Biochemist: The target is a GNAT family acetyltransferase from Desulfocapsaceae.

Target sequence: MNITIAPIKPKDREQLVQIIKRQKNFLKCEIDIAIEVIDATFHPKEDYRVLAAADPQQRMLGFVSYGPIPLTENRFDLYWIAVDPQQGRHGIGTMLLAEMEKRLSANTPVHIYIDTSSTEGYLPARRFYEKQGYEIVAHMQDFYRNGDDKIVYRKVC

Starting minibinder: SLEGLSDKELRQYYEDLFDKLLQIFFKVAIKNPEKFDIAKEVKKKYRKKFKEAKNEKEYRKVLRELLEVAIKEVKDLDPRITEYYKQVLEELK

Computed backbone of the complex, before any changes:
Amino acid sequence: MNITIAPIKPKDREQLVQIIKRQKNFLKCEIDIAIEVIDATFHPKEDYRVLAAADPQQRMLGFVSYGPIPLTENRFDLYWIAVDPQQGRHGIGTMLLAEMEKRLSANTPVHIYIDTSSTEGYLPARRFYEKQGYEIVAHMQDFYRNGDDKIVYRKVC
Amino acid sequence: SLEGLSDKELRQYYEDLFDKLLQIFFKVAIKNPEKFDIAKEVKKKYRKKFKEAKNEKEYRKVLRELLEVAIKEVKDLDPRITEYYKQVLEELK
Repeated sequence: MNITIAPIKPKDREQLVQIIKRQKNFLKCEIDIAIEVIDATFHPKEDYRVLAAADPQQRMLGFVSYGPIPLTENRFDLYWIAVDPQQGRHGIGTMLLAEMEKRLSANTPVHIYIDTSSTEGYLPARRFYEKQGYEIVAHMQDFYRNGDDKIVYRKVC
Repeated sequence: SLEGLSDKELRQYYEDLFDKLLQIFFKVAIKNPEKFDIAKEVKKKYRKKFKEAKNEKEYRKVLRELLEVAIKEVKDLDPRITEYYKQVLEELK
């Protein structure tokens, strides 16, 4: 199967919304925010970027959303990375992350940051980032709520 | 400098600043989910107020009001953005 990774178009929105809603570890507020970021990518001045992985039939397999960190130079946040759990495929997340990293570092080295939760539901995501070469650079105890720490990963590309 | 700008150029200057301040606020809010609903309310309210503003005095007032709310909401989350907002607020007084 040939998988393409490219910026999303408005016609892709509904499939991506369904992928977001199928994420078992997303809180309701996180679902709402992730959808807002999807919609925001169609307003270029706001500089939210979204890449999606698609099969040859244009079925969306997953996406990554990201953008620049305000008041910094060559620093980017990964907002969300999500793979459709119904596809059952491994490696889509790796491909999405690699394409984001390639595009961001095309002209100059960059730092890419990922905020995540210390909770058990996010353990697979934390393991995934570590496998992709991200390292913990900050750990903020009880940042989101009691027992839910903010863990910050970074990779220099 | 703002000297010599036409009314249209002056409005564009303040509109660009307004948009930048809101963009920064939203980028903080998407990383801090508890701030997202208030950020949406702030965006809606102050876009309306800026659209209704007619002159430099009114542009500056809308921007000061936005900055006061934004500082309150981000002060415990991001010290650099808070300091930036305070600097811009001081320039608008």

Structural biologist: All structures and outcomes here are computed predictions, untested by experiment.

Biochemist: The first trial changes binder Lys31 to Tyr. What does the lysine touch?

Structural biologist: It forms salt bridges with target Asp77 and Asp115. With tyrosine, predicted affinity is far lower, and the binder has no reliable placement. That acidic pair probably needs a positive partner.

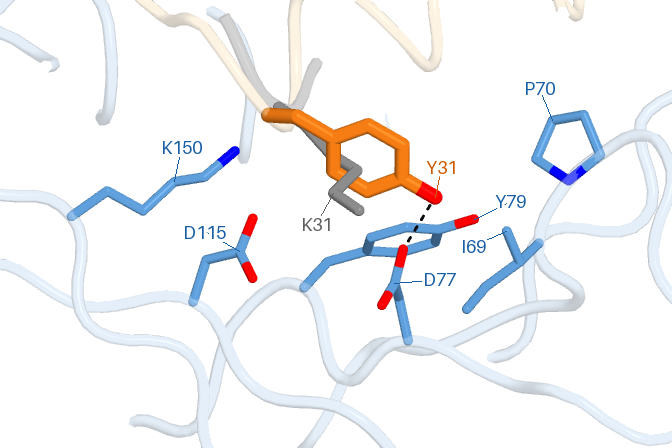
Lys31 to Tyr near target Asp77 and Asp115, with the old side chain gray, the new one orange and target residues blue. Only one of the repeated predictions is pictured each time, with dashes for its possible hydrogen bonds; the text follows the consensus of the predictions, so the two can differ.

Biochemist: What about binder Phe36 to Asn?

Structural biologist: The ring lies against target Ile33 and Glu36. Computed binding hardly moves. Asparagine meets target Cys29 and Ile33, so a ring seems dispensable.

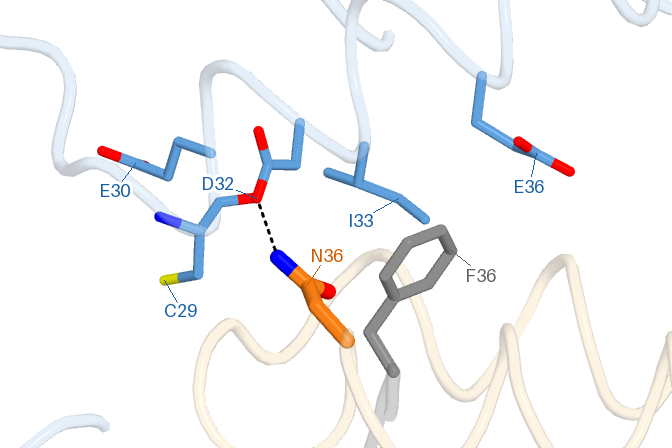
Phe36 to Asn beside target Cys29, Ile33 and Glu36.

Biochemist: And Phe36 to Glu, replacing the same ring?

Structural biologist: Predicted affinity is lower. Glutamate also reaches target Cys29 and Ile33, but sits near Asp32. Since neutral asparagine is tolerated, charge repulsion is the likely cost.

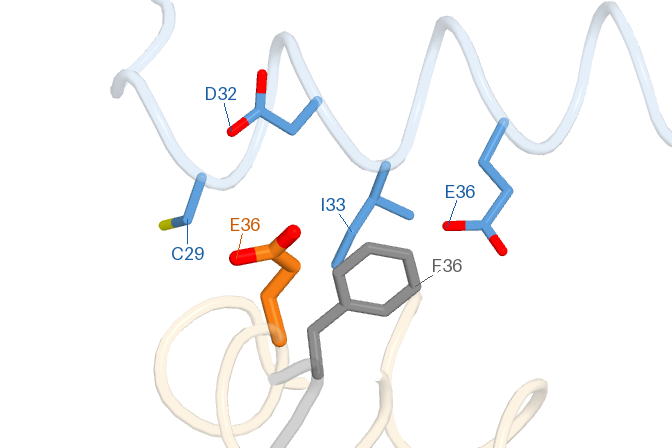
Phe36 to Glu near target Asp32 and Ile33.

Biochemist: How does binder Ile30 to Trp fare?

Structural biologist: Isoleucine nestles among target Ile33, Val37, Tyr48 and Tyr79. Computed binding goes down. Tryptophan gains target Glu36 and Ala40 but leaves Tyr79, and binder Lys27 loses a backbone hydrogen bond. The ring may be too bulky for this hydrophobic patch.

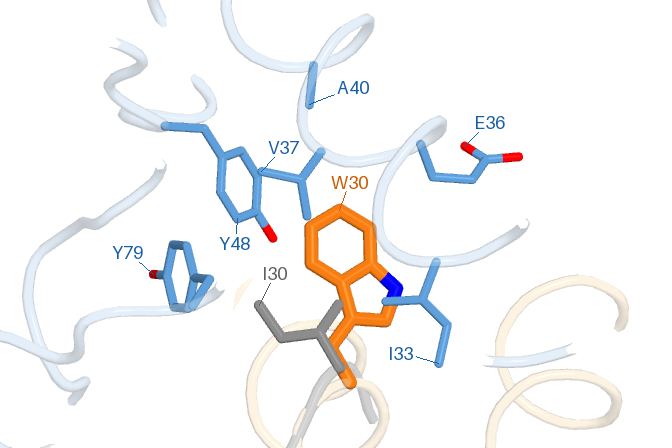
Ile30 to Trp among target Ile33, Val37, Tyr48 and Tyr79.

Biochemist: What happens with binder Tyr84 to Arg?

Structural biologist: Tyrosine rests on target Leu71. Predicted affinity stays about level. Arginine keeps that contact, perhaps through its hydrocarbon stem.

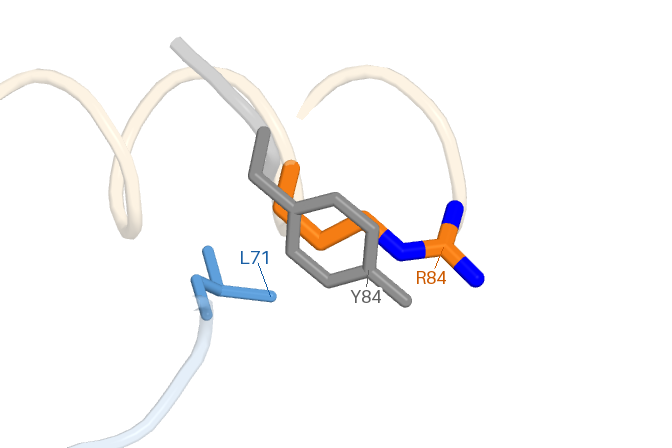
Tyr84 to Arg beside target Leu71.

Biochemist: Suppose the binder takes Gln23 to Arg, Pro33 to Asn and Phe36 to His together?

Structural biologist: Gln23 hydrogen-bonds to the backbone of target Lys45 and Glu46, while Pro33 and Phe36 both touch target Ile33. Computed binding is essentially unchanged. Arg23 forms a salt bridge with target Asp47, Asn33 meets target Cys29, and His36 bonds to that cysteine's backbone. Gains and losses may cancel.

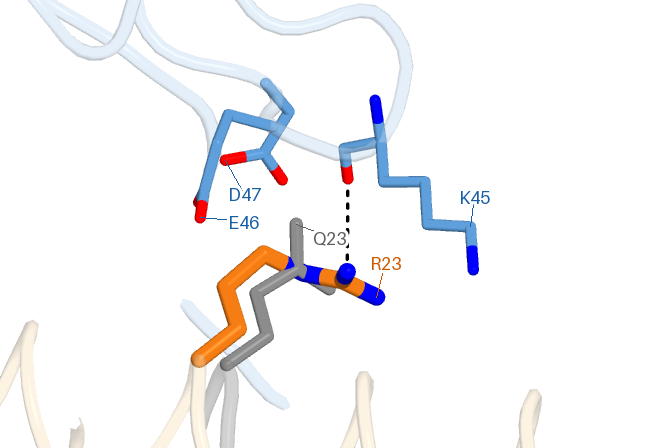
Gln23 to Arg near target Lys45, Glu46 and Asp47.

Biochemist: And binder Phe26 to Trp, Lys27 to Phe and Ile30 to Phe?

Structural biologist: Phe26 grazes target Glu36 and Tyr48, and Ile30 occupies the hydrophobic patch. Lys27 lies along target Tyr48 and Pro70, hydrogen-bonding to Tyr79 and the Asp47 backbone. The combination is inferior by the score. All the new rings find contacts, but Phe27 cannot make lysine's hydrogen bonds. That may matter, though no replacement is isolated.

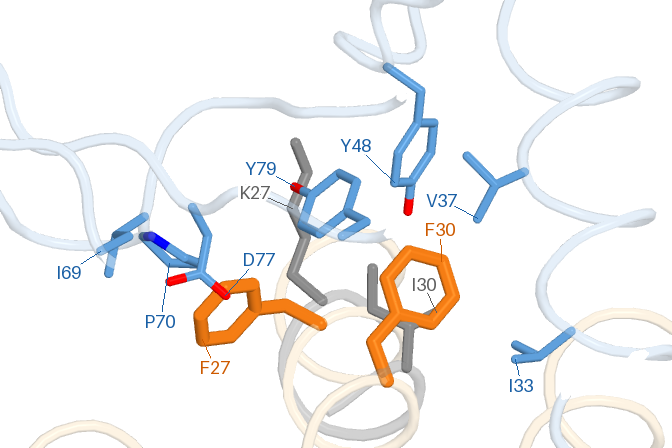
Lys27 to Phe and Ile30 to Phe near target Val37, Tyr48, Pro70 and Tyr79.

Biochemist: What of binder Ile30 to Asn, Lys31 to Thr and Lys43 to Tyr?

Structural biologist: Ile30 covers the hydrophobic patch, Lys31 pairs with the target aspartates, and Lys43 with target Glu46. Computed binding goes down sharply, leaving no trustworthy bound arrangement. Losing hydrophobic packing and positive charges together could explain it, but their shares are unknown.

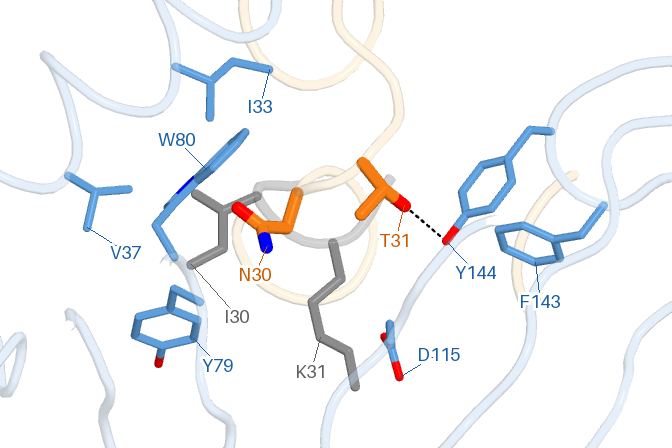
Ile30 to Asn and Lys31 to Thr near target Ile33, Val37, Tyr79 and Asp115.

Biochemist: How about binder Lys27 to Glu alone?

Structural biologist: Lysine bonds to target Tyr79 and the Asp47 backbone. Predicted affinity is lower after this replacement. Glutamate keeps the Tyr79 bond and the packing against target Tyr48 and Pro70, but loses the backbone bond, which probably needs a donor.

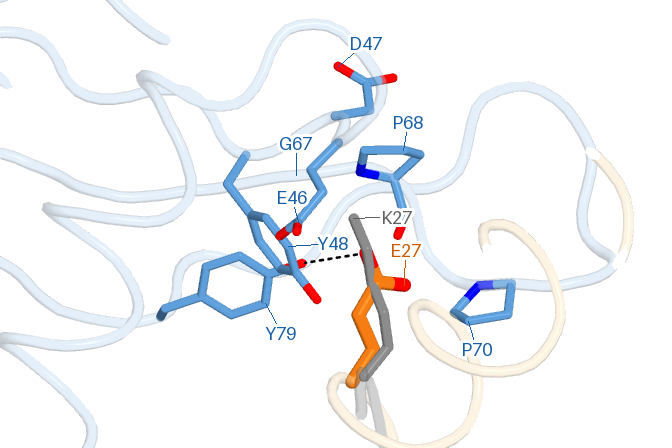
Lys27 to Glu among target Asp47, Tyr48, Pro70 and Tyr79.

Biochemist: And binder Gln23 to Arg by itself?

Structural biologist: Glutamine touches target Glu46 and bonds to its backbone and that of Lys45. The variant is superior by the score and replaces the starting design as the running best. Arginine retains the Lys45 bond and Glu46 packing without adding contacts, so these don't explain the gain. Positive charge may suit the acidic surroundings.

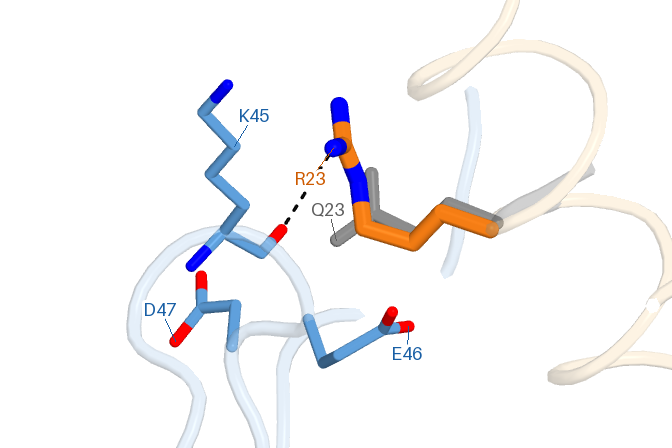
Gln23 to Arg alongside target Lys45, Glu46 and Asp47.

Biochemist: From that design, what does binder Val74 to Thr do?

Structural biologist: Valine has no lasting target contact. Computed binding holds steady. Threonine likewise stays off the interface, and Val74 is kept.

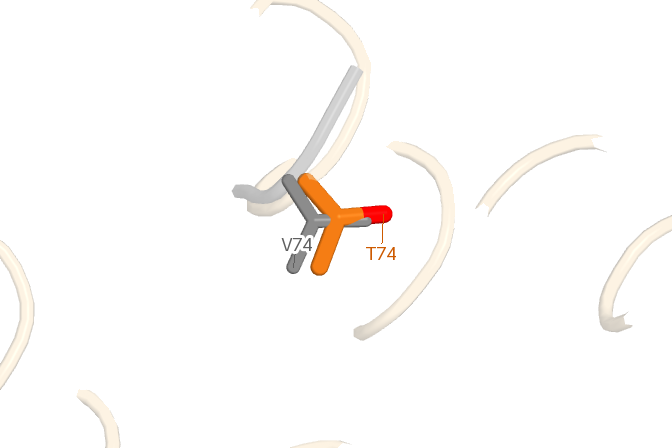
Val74 to Thr, with no target residue close enough to draw.

Biochemist: Then binder Arg23 to Lys, Arg47 to Val and Ile81 to Leu?

Structural biologist: Arg23 bonds to the target's Lys45 backbone, Arg47 pairs with target Glu46, and Ile81 brushes target Pro70 and Leu71. Computed binding goes down. Lys23 trades the backbone bond for a salt bridge with target Asp47, Val47 loses contact, and Leu81 only skims Leu71. Either arginine's loss could contribute.

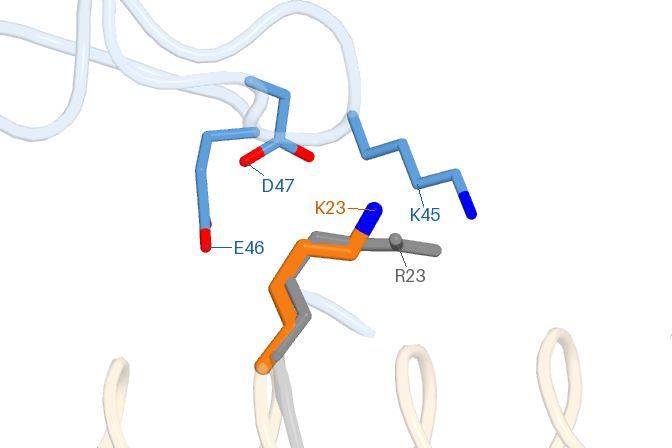
Arg23 to Lys near target Lys45, Glu46 and Asp47.

Biochemist: What about binder Lys27 to Ser?

Structural biologist: Lysine still reaches target Asp47, Tyr48, Pro70 and Tyr79. This trial is inferior by the score. Serine touches only Pro70, although binder Arg23 shifts to meet Tyr48 and Tyr79. Alongside the glutamate result, this suggests position 27 needs both length and a donor group.

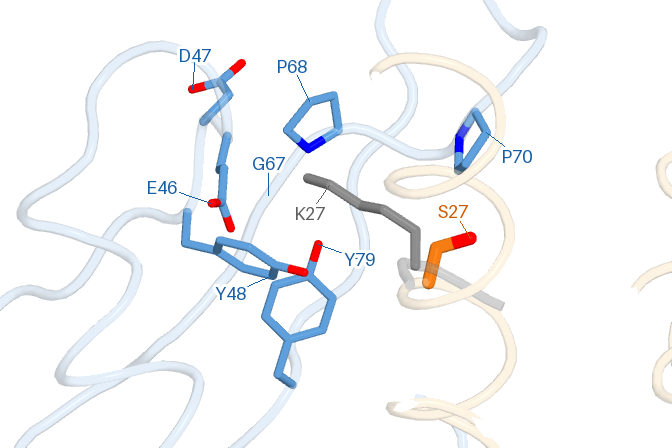
Lys27 to Ser near target Asp47, Tyr48, Pro70 and Tyr79.

Biochemist: And binder Glu34 to Ser, Arg80 to Leu and Ile81 to Val?

Structural biologist: Glu34 has no persistent target contact, Arg80 touches target Leu71 and bonds to its backbone, and Ile81 brushes Pro70 and Leu71. Predicted affinity is higher, so all three enter the running best. Leu80 and Val81 settle against Leu71, binder Leu77 gains target Phe143, and Ser34 stays clear. Better hydrophobic packing is plausible, but no single replacement can be credited.

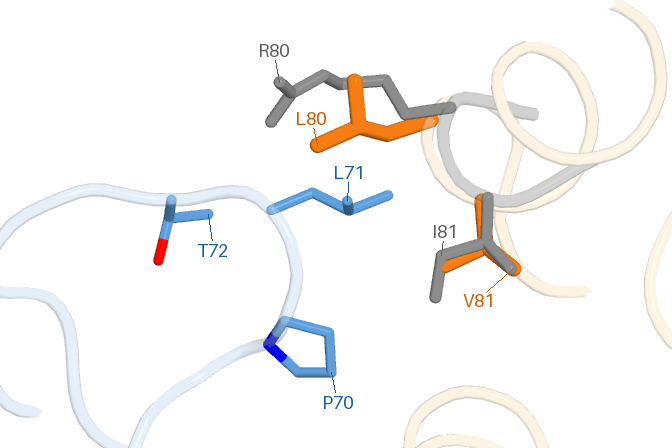
Arg80 to Leu and Ile81 to Val near target Pro70, Leu71 and Thr72.

Biochemist: On that background, binder Phe26 to Met?

Structural biologist: Phenylalanine only skims target Tyr48. Predicted affinity is much the same, so Phe26 stays. Methionine's contact is equally faint. New salt bridges to target Lys45 and Asp47 may offset the hydrogen bonds binder Lys27 loses.

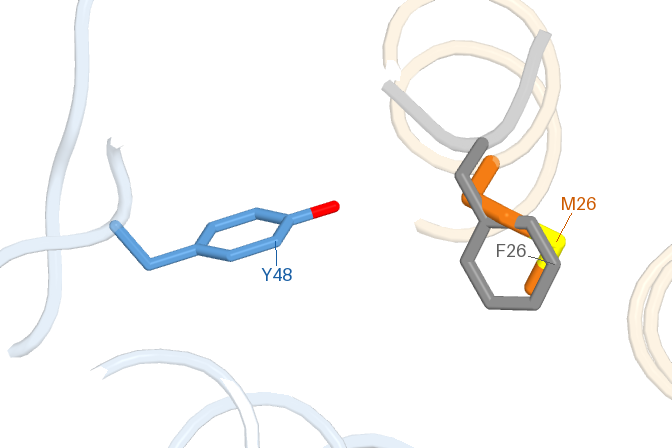
Phe26 to Met beside target Tyr48.

Biochemist: Which design is best overall?

Structural biologist: The one carrying Gln23 to Arg, Glu34 to Ser, Arg80 to Leu and Ile81 to Val. Its predicted affinity is far higher than the starting design's, and its interface is modelled with confidence.

Final sequence: SLEGLSDKELRQYYEDLFDKLLRIFFKVAIKNPSKFDIAKEVKKKYRKKFKEAKNEKEYRKVLRELLEVAIKEVKDLDPLVTEYYKQVLEELK

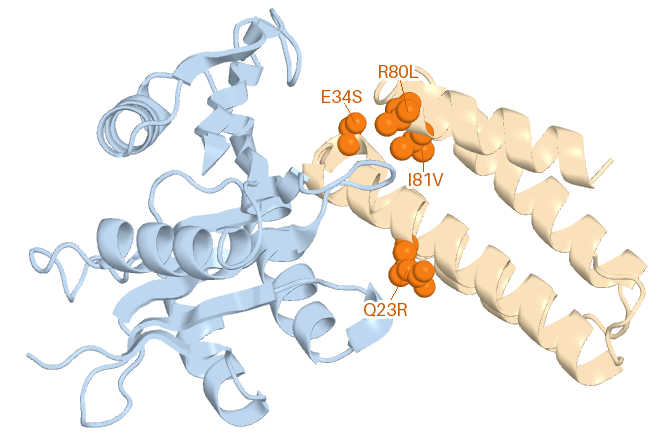
The final complex, with the target pale blue, the binder pale orange and the side chains that differ from the start as orange spheres.

Biochemist: So what does this target want from a binder?

Structural biologist: The predictions favor positive side chains on the binder's first helix: Arg23 by target Lys45 and Glu46, Lys27 reaching target Tyr79 and the Asp47 backbone, and Lys31 pairing with target Asp77 and Asp115. Binder position 30 suits a medium-sized hydrophobic residue like isoleucine, against target Ile33, Val37, Tyr48 and Tyr79. Binder Ile24, Leu80, Val81 and Tyr84 provide nonpolar cover for target Leu71.

Binder positions 26, 36, 74 and 84 each tolerate some change. The predictions argue against losing the lysine at 31, a short or acidic residue at 27, tryptophan at 30, and negative charge at 36 beside target Asp32.